# Design review: a minibinder for a Rahnella phage-associated protein

The site on the target, an ECs1072 family phage-associated protein from Rahnella, posed a problem of mixed chemistry. Its largely helical surface set aromatic and aliphatic side chains among charged ones, and a binder covering such a surface has to bury nonpolar groups without leaving polar ones cut off from both water and a partner.

Target sequence: MNKDMVHKLFQSTKEHVASVRNIATTGAVNYEEVTRLYYRAAHLTLLDILLDQHREESGTISAQLAGKMSLHHKLLTKYKWPLSEIRHLSLEDICLALHDELKIDNFDKEISTYFTTVLGRYEPLFFSDYLNEEWDPLLYLQTEQQLHW

Starting minibinder, 94 residues: HKEDEEKEKLRLQIAEEFIRLLKSASKDKFTPKDLEKILEEIAKKNGLDKKELYNNILVLMLSFLEDMAFKDDDEILEDAEKIRDVAEKAAKKQ

Backbone model:
Amino acid sequence: MNKDMVHKLFQSTKEHVASVRNIATTGAVNYEEVTRLYYRAAHLTLLDILLDQHREESGTISAQLAGKMSLHHKLLTKYKWPLSEIRHLSLEDICLALHDELKIDNFDKEISTYFTTVLGRYEPLFFSDYLNEEWDPLLYLQTEQQLHW
Amino acid sequence: HKEDEEKEKLRLQIAEEFIRLLKSASKDKFTPKDLEKILEEIAKKNGLDKKELYNNILVLMLSFLEDMAFKDDDEILEDAEKIRDVAEKAAKKQ
Repeated sequence: MNKDMVHKLFQSTKEHVASVRNIATTGAVNYEEVTRLYYRAAHLTLLDILLDQHREESGTISAQLAGKMSLHHKLLTKYKWPLSEIRHLSLEDICLALHDELKIDNFDKEISTYFTTVLGRYEPLFFSDYLNEEWDPLLYLQTEQQLHW
Repeated sequence: HKEDEEKEKLRLQIAEEFIRLLKSASKDKFTPKDLEKILEEIAKKNGLDKKELYNNILVLMLSFLEDMAFKDDDEILEDAEKIRDVAEKAAKKQ
């Protein structure tokens, strides 16, 4: 995945999370809320990148592991949990299960440098919870379509 | 709404002034105190609360750092991070 795709996906993810959480990004903005938005959007973008890597490695012409199927298959092959349990995981539990793979340093240097720069070198701020709606696996597909034509 | 359009227009004017000052700083080497003076003058000129001004500048710096991270411009990124640090410290003192 190139830097152009990462950048546009991050922007789309920020817009989506801001919409779900009713965070103002124009007008009456709040720096701490926007900082939490940036960190959450970075985390979810890394999840999309991780699942895209899994799709490239494990997808076939007849079963491309689109959307959430990449997530479910990755957790299935990694942990051997029953699929019925995997399908009921919250976003928070999904991110926890994949915690070690979602560390910024685990990604290609271009990707890790991008997010390290964007998030800066001062105190991180995080939301205290996850909302399942914050993650939309279709954003990756929509962003990819915009870049390839 | 008209109020939202006026707030956005004001924010864009402040951003243009701030970017112009940032480009001047990279040539003439500003101190953190020089930057604080400029931000204070902008706040007074526009009738803004200092906390509200610093809050908006910090959000603008996040967007600016994102654009510079995409462009891989390390010299501008270093200066932008210094300005962001100054603005954050000033906002916390309020």

Every structure and outcome here reflects a computed view of the interface, and none was measured in a laboratory. Each candidate was made from the best design so far, the incumbent, and compared with it. All replacements were in the binder.

## 1. Arg84His

Arg84His was predicted to impair binding to the target. It exchanged a long cation in helix 4 for a shorter, mostly neutral ring. Neither design docked reliably, so no contact explained the loss, and the starting design stayed.

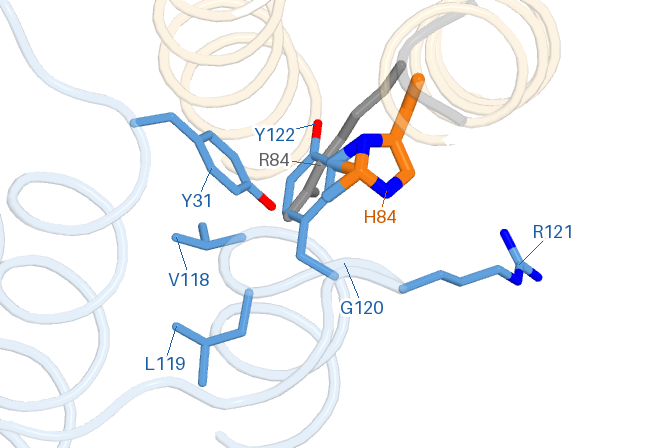
Arg84His, with the old side chain gray, the new one orange and target residues, including Tyr31 and Tyr122, blue. The close-ups each come from a single predicted structure, whose polar contacts are dashed; the text goes by what most predictions agree on, which may be fewer bonds.

## 2. Leu62Phe + Glu66Asn + Lys92Phe

For Leu62Phe + Glu66Asn + Lys92Phe, the computed result was weaker binding. Helix 3 gained a ring and lost an acid, while helix 4 traded a cation for another ring. With no dependable pose before or after, the cause remained unknown, and the set was dropped.

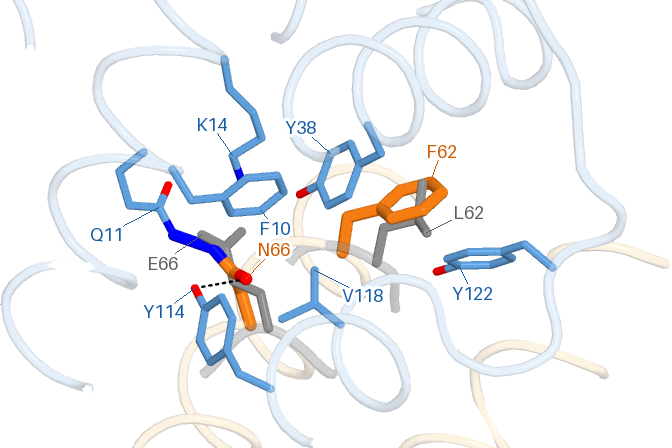
Glu66Asn and Leu62Phe, with target residues including Phe10, Lys14 and Tyr38.

## 3. Glu8Ser + Leu77Gln

The Glu8Ser + Leu77Gln variant was expected to bind about as tightly as the incumbent. Removing a charge from helix 1 and making helix 4 more polar left the docking unresolved. Neither replacement was kept.

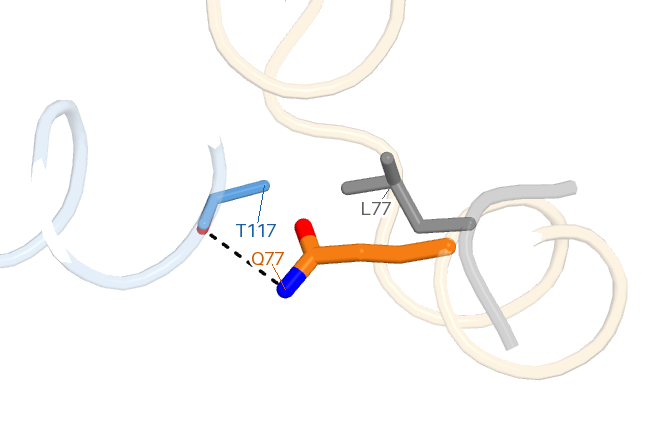
Leu77Gln, with target Thr117.

## 4. Arg11Met

Assessed for binding, the Arg11Met variant was predicted to hold the target more strongly than the incumbent, and took its place. A credible pose now emerged, although Met11, in helix 1, made no lasting target contact. Losing the positive charge may have helped indirectly, but the contacts did not show how.

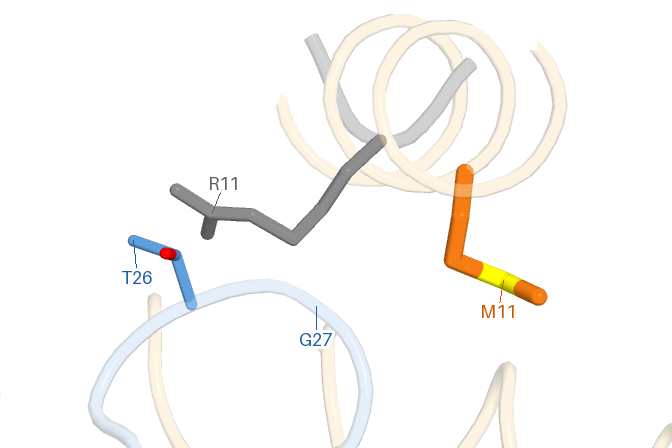
Arg11Met, with target Thr26 and Gly27.

## 5. Leu77Asp

The Leu77Asp variant was modelled as a far weaker binder than the incumbent. Leu77, in helix 4, had rested against target Thr117, and with aspartate the complex lost its defined pose. A short, charged side chain probably could not reproduce that nonpolar contact and was costly to remove from water. Leucine stayed.

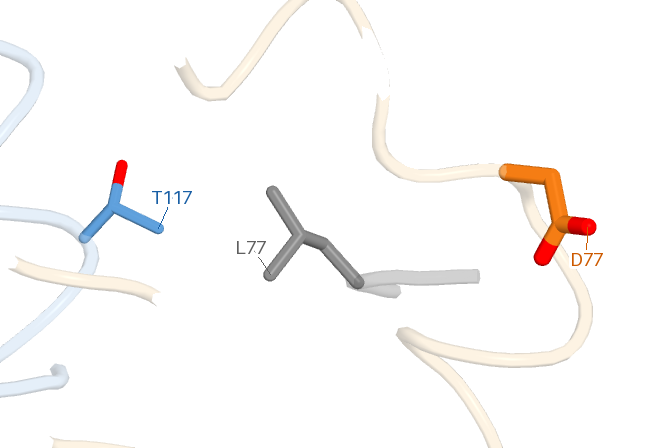
Leu77Asp laid onto the earlier design's pose, with target Thr117.

## 6. Ala69Tyr + Asp85Glu

Ala69Tyr + Asp85Glu was predicted to impair binding severely. Ala69, in helix 3, had nestled against target Tyr114 and Thr117 and made a backbone hydrogen bond to target Lys3. Asp85, in helix 4, had lain against target Tyr122. The candidate had no reliable placement and was discarded. Crowding at position 69 was plausible, though the longer acid could also have contributed.

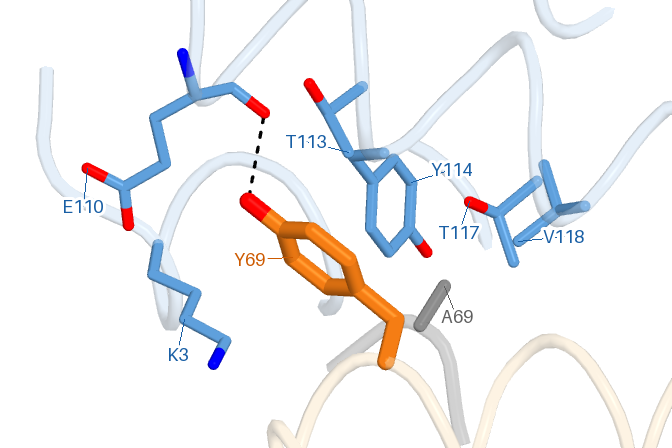
Ala69Tyr, with target residues including Lys3, Tyr114 and Thr117.

## 7. Glu8Tyr + Leu65Met + Ala69Val

For Glu8Tyr + Leu65Met + Ala69Val, computed binding was much weaker. Glu8 had touched target Gly27, and Leu65, in helix 3, had only grazed target Thr117 and Val118. Branched valine may have fitted poorly where alanine met target Tyr114 and Thr117, and it also favors helices less. Docking became uncertain, no single replacement could be blamed, and all were dropped.

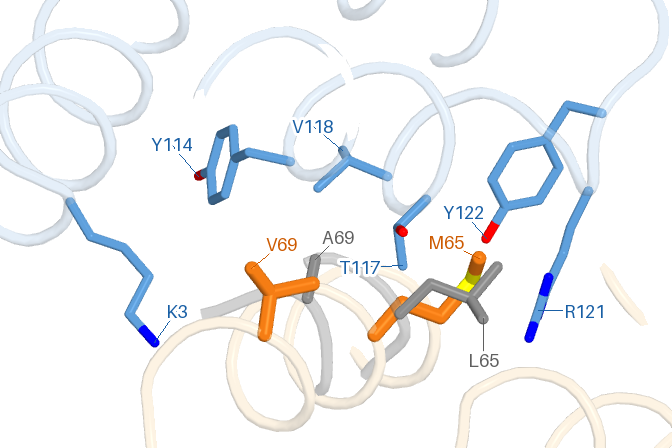
Ala69Val and Leu65Met, with target residues including Tyr114, Thr117 and Val118.

## 8. Leu62Gly + Ala69His + Asp85Trp

The Leu62Gly + Ala69His + Asp85Trp variant was expected to bind far less tightly than the incumbent. Glycine removed the helix 3 side chain that had met target Tyr31 and Tyr38, while positions 69 and 85 gained bulky rings. No convincing pose remained, and the set was rejected. Enlarging Ala69 had again accompanied a large loss, though never as the sole change.

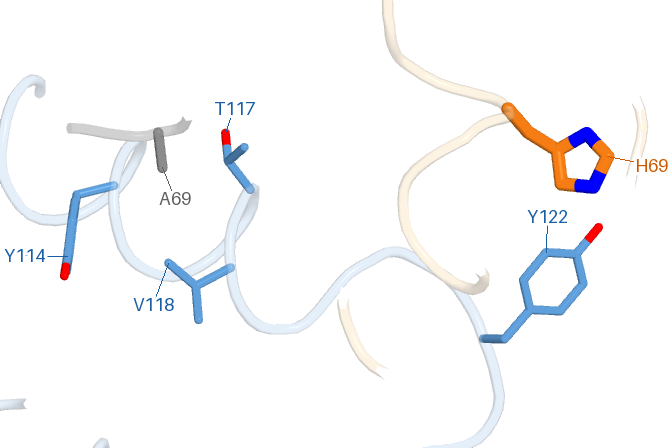
Ala69His laid onto the earlier design's pose, with target Tyr114, Thr117, Val118 and Tyr122.

## 9. Asp72Glu

On assessment, the Asp72Glu variant was predicted to bind more strongly, and it became the incumbent. This loop residue kept its salt bridge to target Lys3 and now also packed against that lysine, probably thanks to the extra methylene. The gain came despite a like charge nearby, target Glu110. Elsewhere, binder Arg84 gained a hydrogen bond to target Tyr31, while binder Ala69 lost its backbone bond to target Lys3.

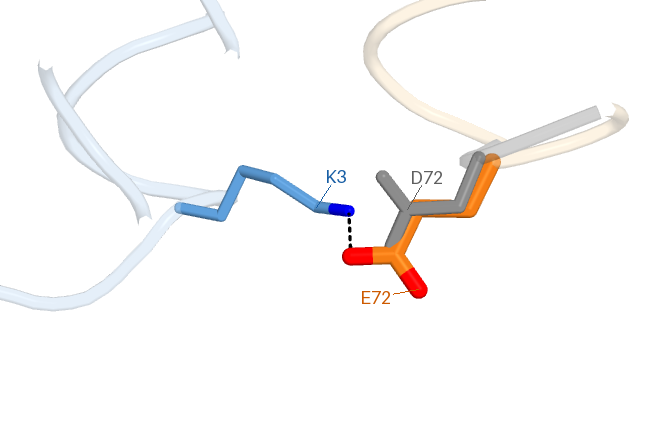
Asp72Glu, with target Lys3.

## 10. Asn56His

The Asn56His variant was modelled as a much weaker binder than the incumbent. Histidine, in helix 3, preserved asparagine's hydrogen bond to the backbone of target Gly27 and added packing against Gly27 and Val29 in that target loop. Binder Asn55, however, lost its contact with Val29. These small shifts did not readily explain so large a loss. The candidate was set aside.

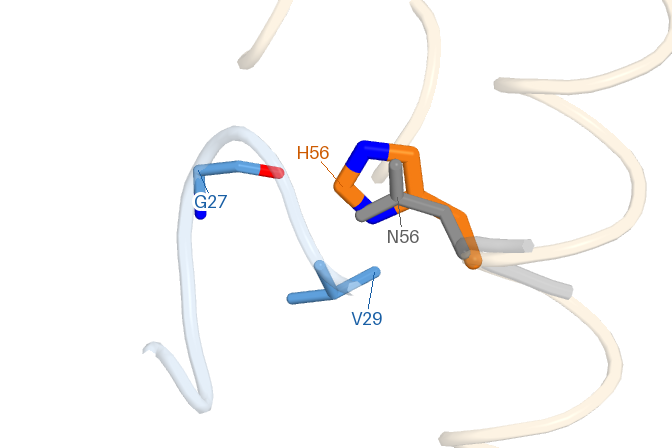
Asn56His, with target Gly27 and Val29.

## 11. Phe70Tyr + Ala91Tyr

Phe70Tyr + Ala91Tyr was predicted to improve binding, and both were carried forward. In helix 3, Tyr70 retained phenylalanine's packing against target Lys3, Asp4 and His7 and its backbone bond to Lys3, while adding a hydrogen bond to Asp4. In helix 4, where alanine had made no persistent contact, Tyr91 reached target Tyr31 and Glu32 and hydrogen-bonded to the latter.

Tyrosine plausibly suited both places because it offers a ring for packing and a hydroxyl for a neighboring carboxylate. The two contributions were not separated.

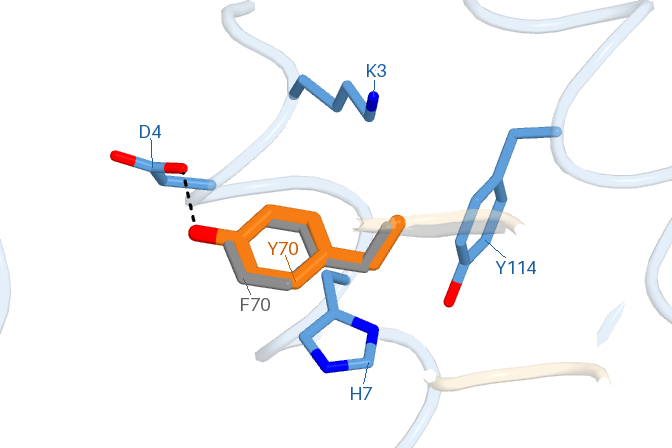
Phe70Tyr, with target Lys3, Asp4, His7 and Tyr114.

## 12. Asn56His + Asp67Glu + Arg84His

For Asn56His + Asp67Glu + Arg84His, the computed result was tighter binding, and all three entered the incumbent. His56 gave up the hydrogen bond to target Gly27 and only brushed that loop. In helix 3, Asp67 had skimmed target His7 and Gln11, whereas Glu67 skimmed only His7. His84 preserved arginine's hydrogen bond to target Tyr31. Binder Asn55 exchanged its packing against target Val29 for a hydrogen bond to that residue's backbone, and binder Glu8 lost touch with target Gly27.

Both histidines had lowered predicted binding when tried alone in earlier designs. Their effects may therefore have depended on context, or Glu67 may have outweighed them, although its faint contact offered no clear reason.

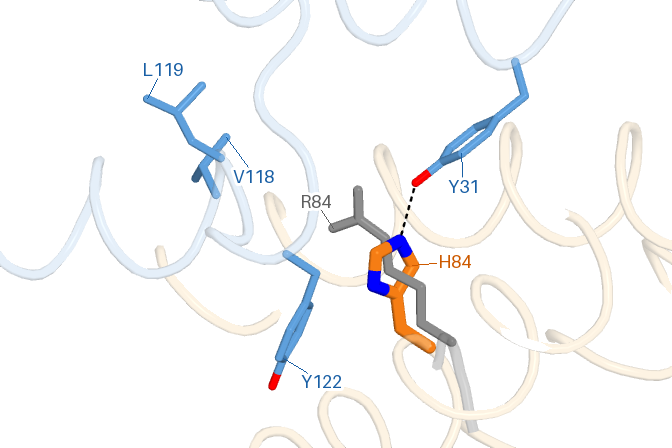
Arg84His, with target Tyr31, Val118, Leu119 and Tyr122.

## 13. Lys7Asp + Leu62Met + Glu78Lys

The Lys7Asp + Leu62Met + Glu78Lys variant was expected to bind less tightly than the incumbent, and was not kept. Met62 retained leucine's contacts with target Tyr31, Val34 and Tyr38 and extended to Thr35 and Tyr122. Binder Asn55 and His56 also gained packing against target Asn30 and Val29, respectively. The charge reversals, in helices 1 and 4, were at positions with no stable target contact before or after. Methionine's flexibility or altered charge pairing within the binder might have offset the wider contact.

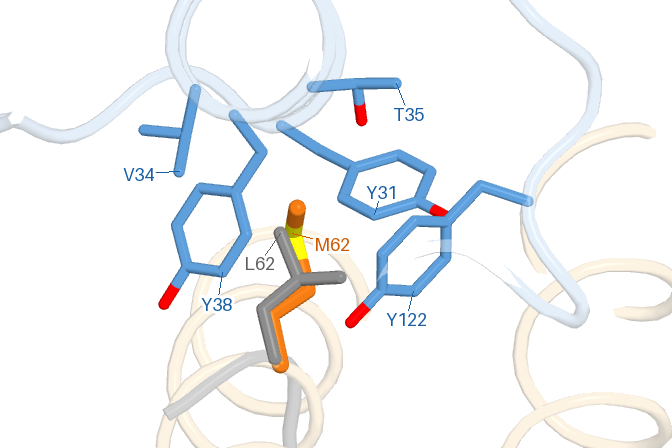
Leu62Met, with target Tyr31, Val34, Thr35, Tyr38 and Tyr122.

## 14. Met11Glu

When assessed, the Met11Glu variant was predicted to bind far less strongly than the incumbent. Unlike methionine, glutamate engaged the target, lying against Thr26 and hydrogen-bonding to the Gly27 backbone. Partly stripping water from its carboxylate may have cost more than that bond returned. Since arginine had also fared worse, position 11 seemed to prefer an uncharged side chain. Methionine stayed.

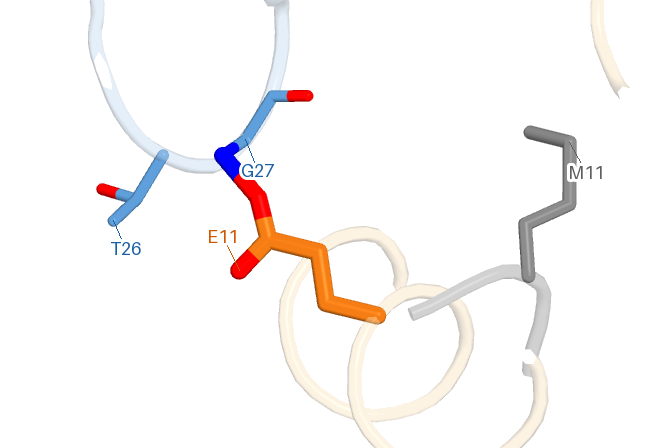
Met11Glu, with the old binder laid onto the new pose beside target Thr26 and Gly27.

## 15. Met11Glu + Leu62Met

The Met11Glu + Leu62Met variant was modelled as a far weaker binder, and was discarded. Glu11 again bonded to the backbone of target Gly27. Met62 again spread to target Thr35 and Tyr122, now with a backbone hydrogen bond to the latter, and binder Glu67 gained a hydrogen bond to target His7. Met11Glu alone had sufficed for a large loss, and these additions did not rescue it.

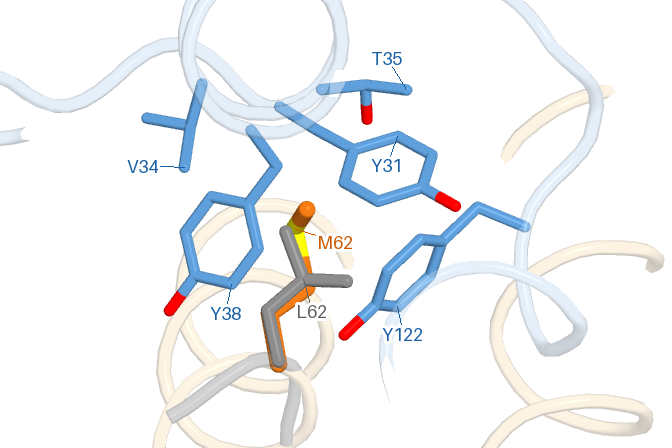
Leu62Met, with target residues including Thr35, Tyr38 and Tyr122.

## 16. Lys50Leu

Lys50Leu was predicted to leave binding essentially unchanged. Neither side chain at this helix 3 position held a contact with the target, which probably explained why losing the charge mattered little. The incumbent stood.

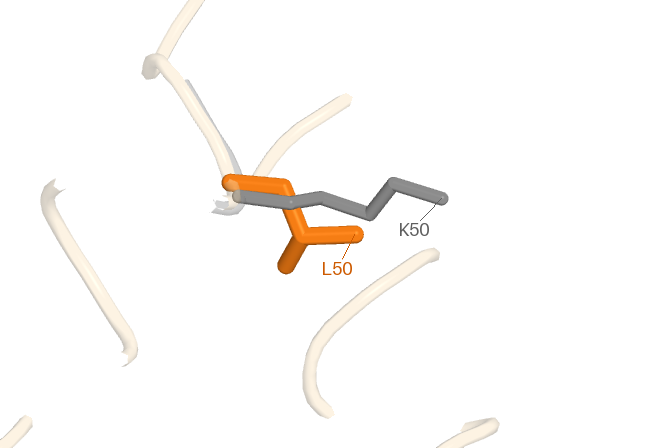
Lys50Leu, with no target residue close enough to be drawn.

## 17. Leu58Trp

For Leu58Trp, computed binding was much weaker. Leu58, in helix 3, had sat against target Tyr31, and with tryptophan the binder could no longer be placed reliably. The indole was probably too large for a spot where several binder residues converged on that tyrosine. Leucine stayed.

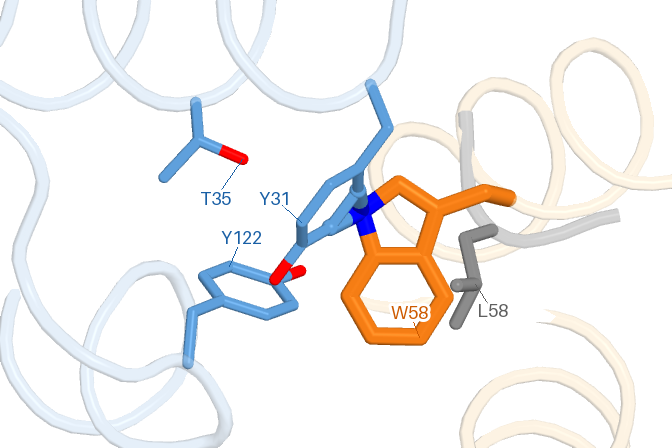
Leu58Trp, with target Tyr31, Thr35 and Tyr122.

## The final design and what the target favored

The best design was candidate 12, carrying Arg11Met + Asn56His + Asp67Glu + Phe70Tyr + Asp72Glu + Arg84His + Ala91Tyr. It had a well-defined modelled interface and was predicted to bind far better than the start.

Final sequence: HKEDEEKEKLMLQIAEEFIRLLKSASKDKFTPKDLEKILEEIAKKNGLDKKELYNHILVLMLSFLEEMAYKEDDEILEDAEKIHDVAEKAYKKQ

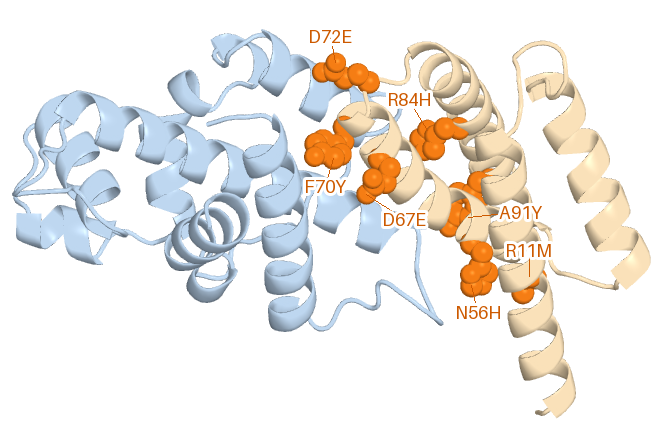
The final complex, with the target pale blue, the binder pale orange and side chains that differ from the start as orange spheres.

The predictions favored an interface carried by binder helices 3 and 4, much of it around target Tyr31. Aliphatic Leu58, Val59 and Leu62 packed against that residue, His84 and Glu88 hydrogen-bonded to it, and Asn55 bonded to its backbone and that of target Val29. Nonpolar Ala69 and Leu77 covered target Thr117, and Asp85 met target Tyr122.

At the target's charged groups, the favored design paired Tyr70 and Tyr91 with target Asp4 and Glu32, and used the longer acid, Glu72, for target Lys3. Binder Glu66 and Lys92 formed salt bridges to target Lys14 and Glu123, respectively, though neither was tested alone.

The predictions also preferred methionine to either charged residue tried at binder position 11, even though it made no lasting target contact. They argued against aspartate at 77, tryptophan at 58 and, less certainly, anything larger than alanine at 69. Extra contacts alone were no assurance of a gain: the modelled target favored modestly sized nonpolar side chains at the packed positions, with polar partners for the charges around them.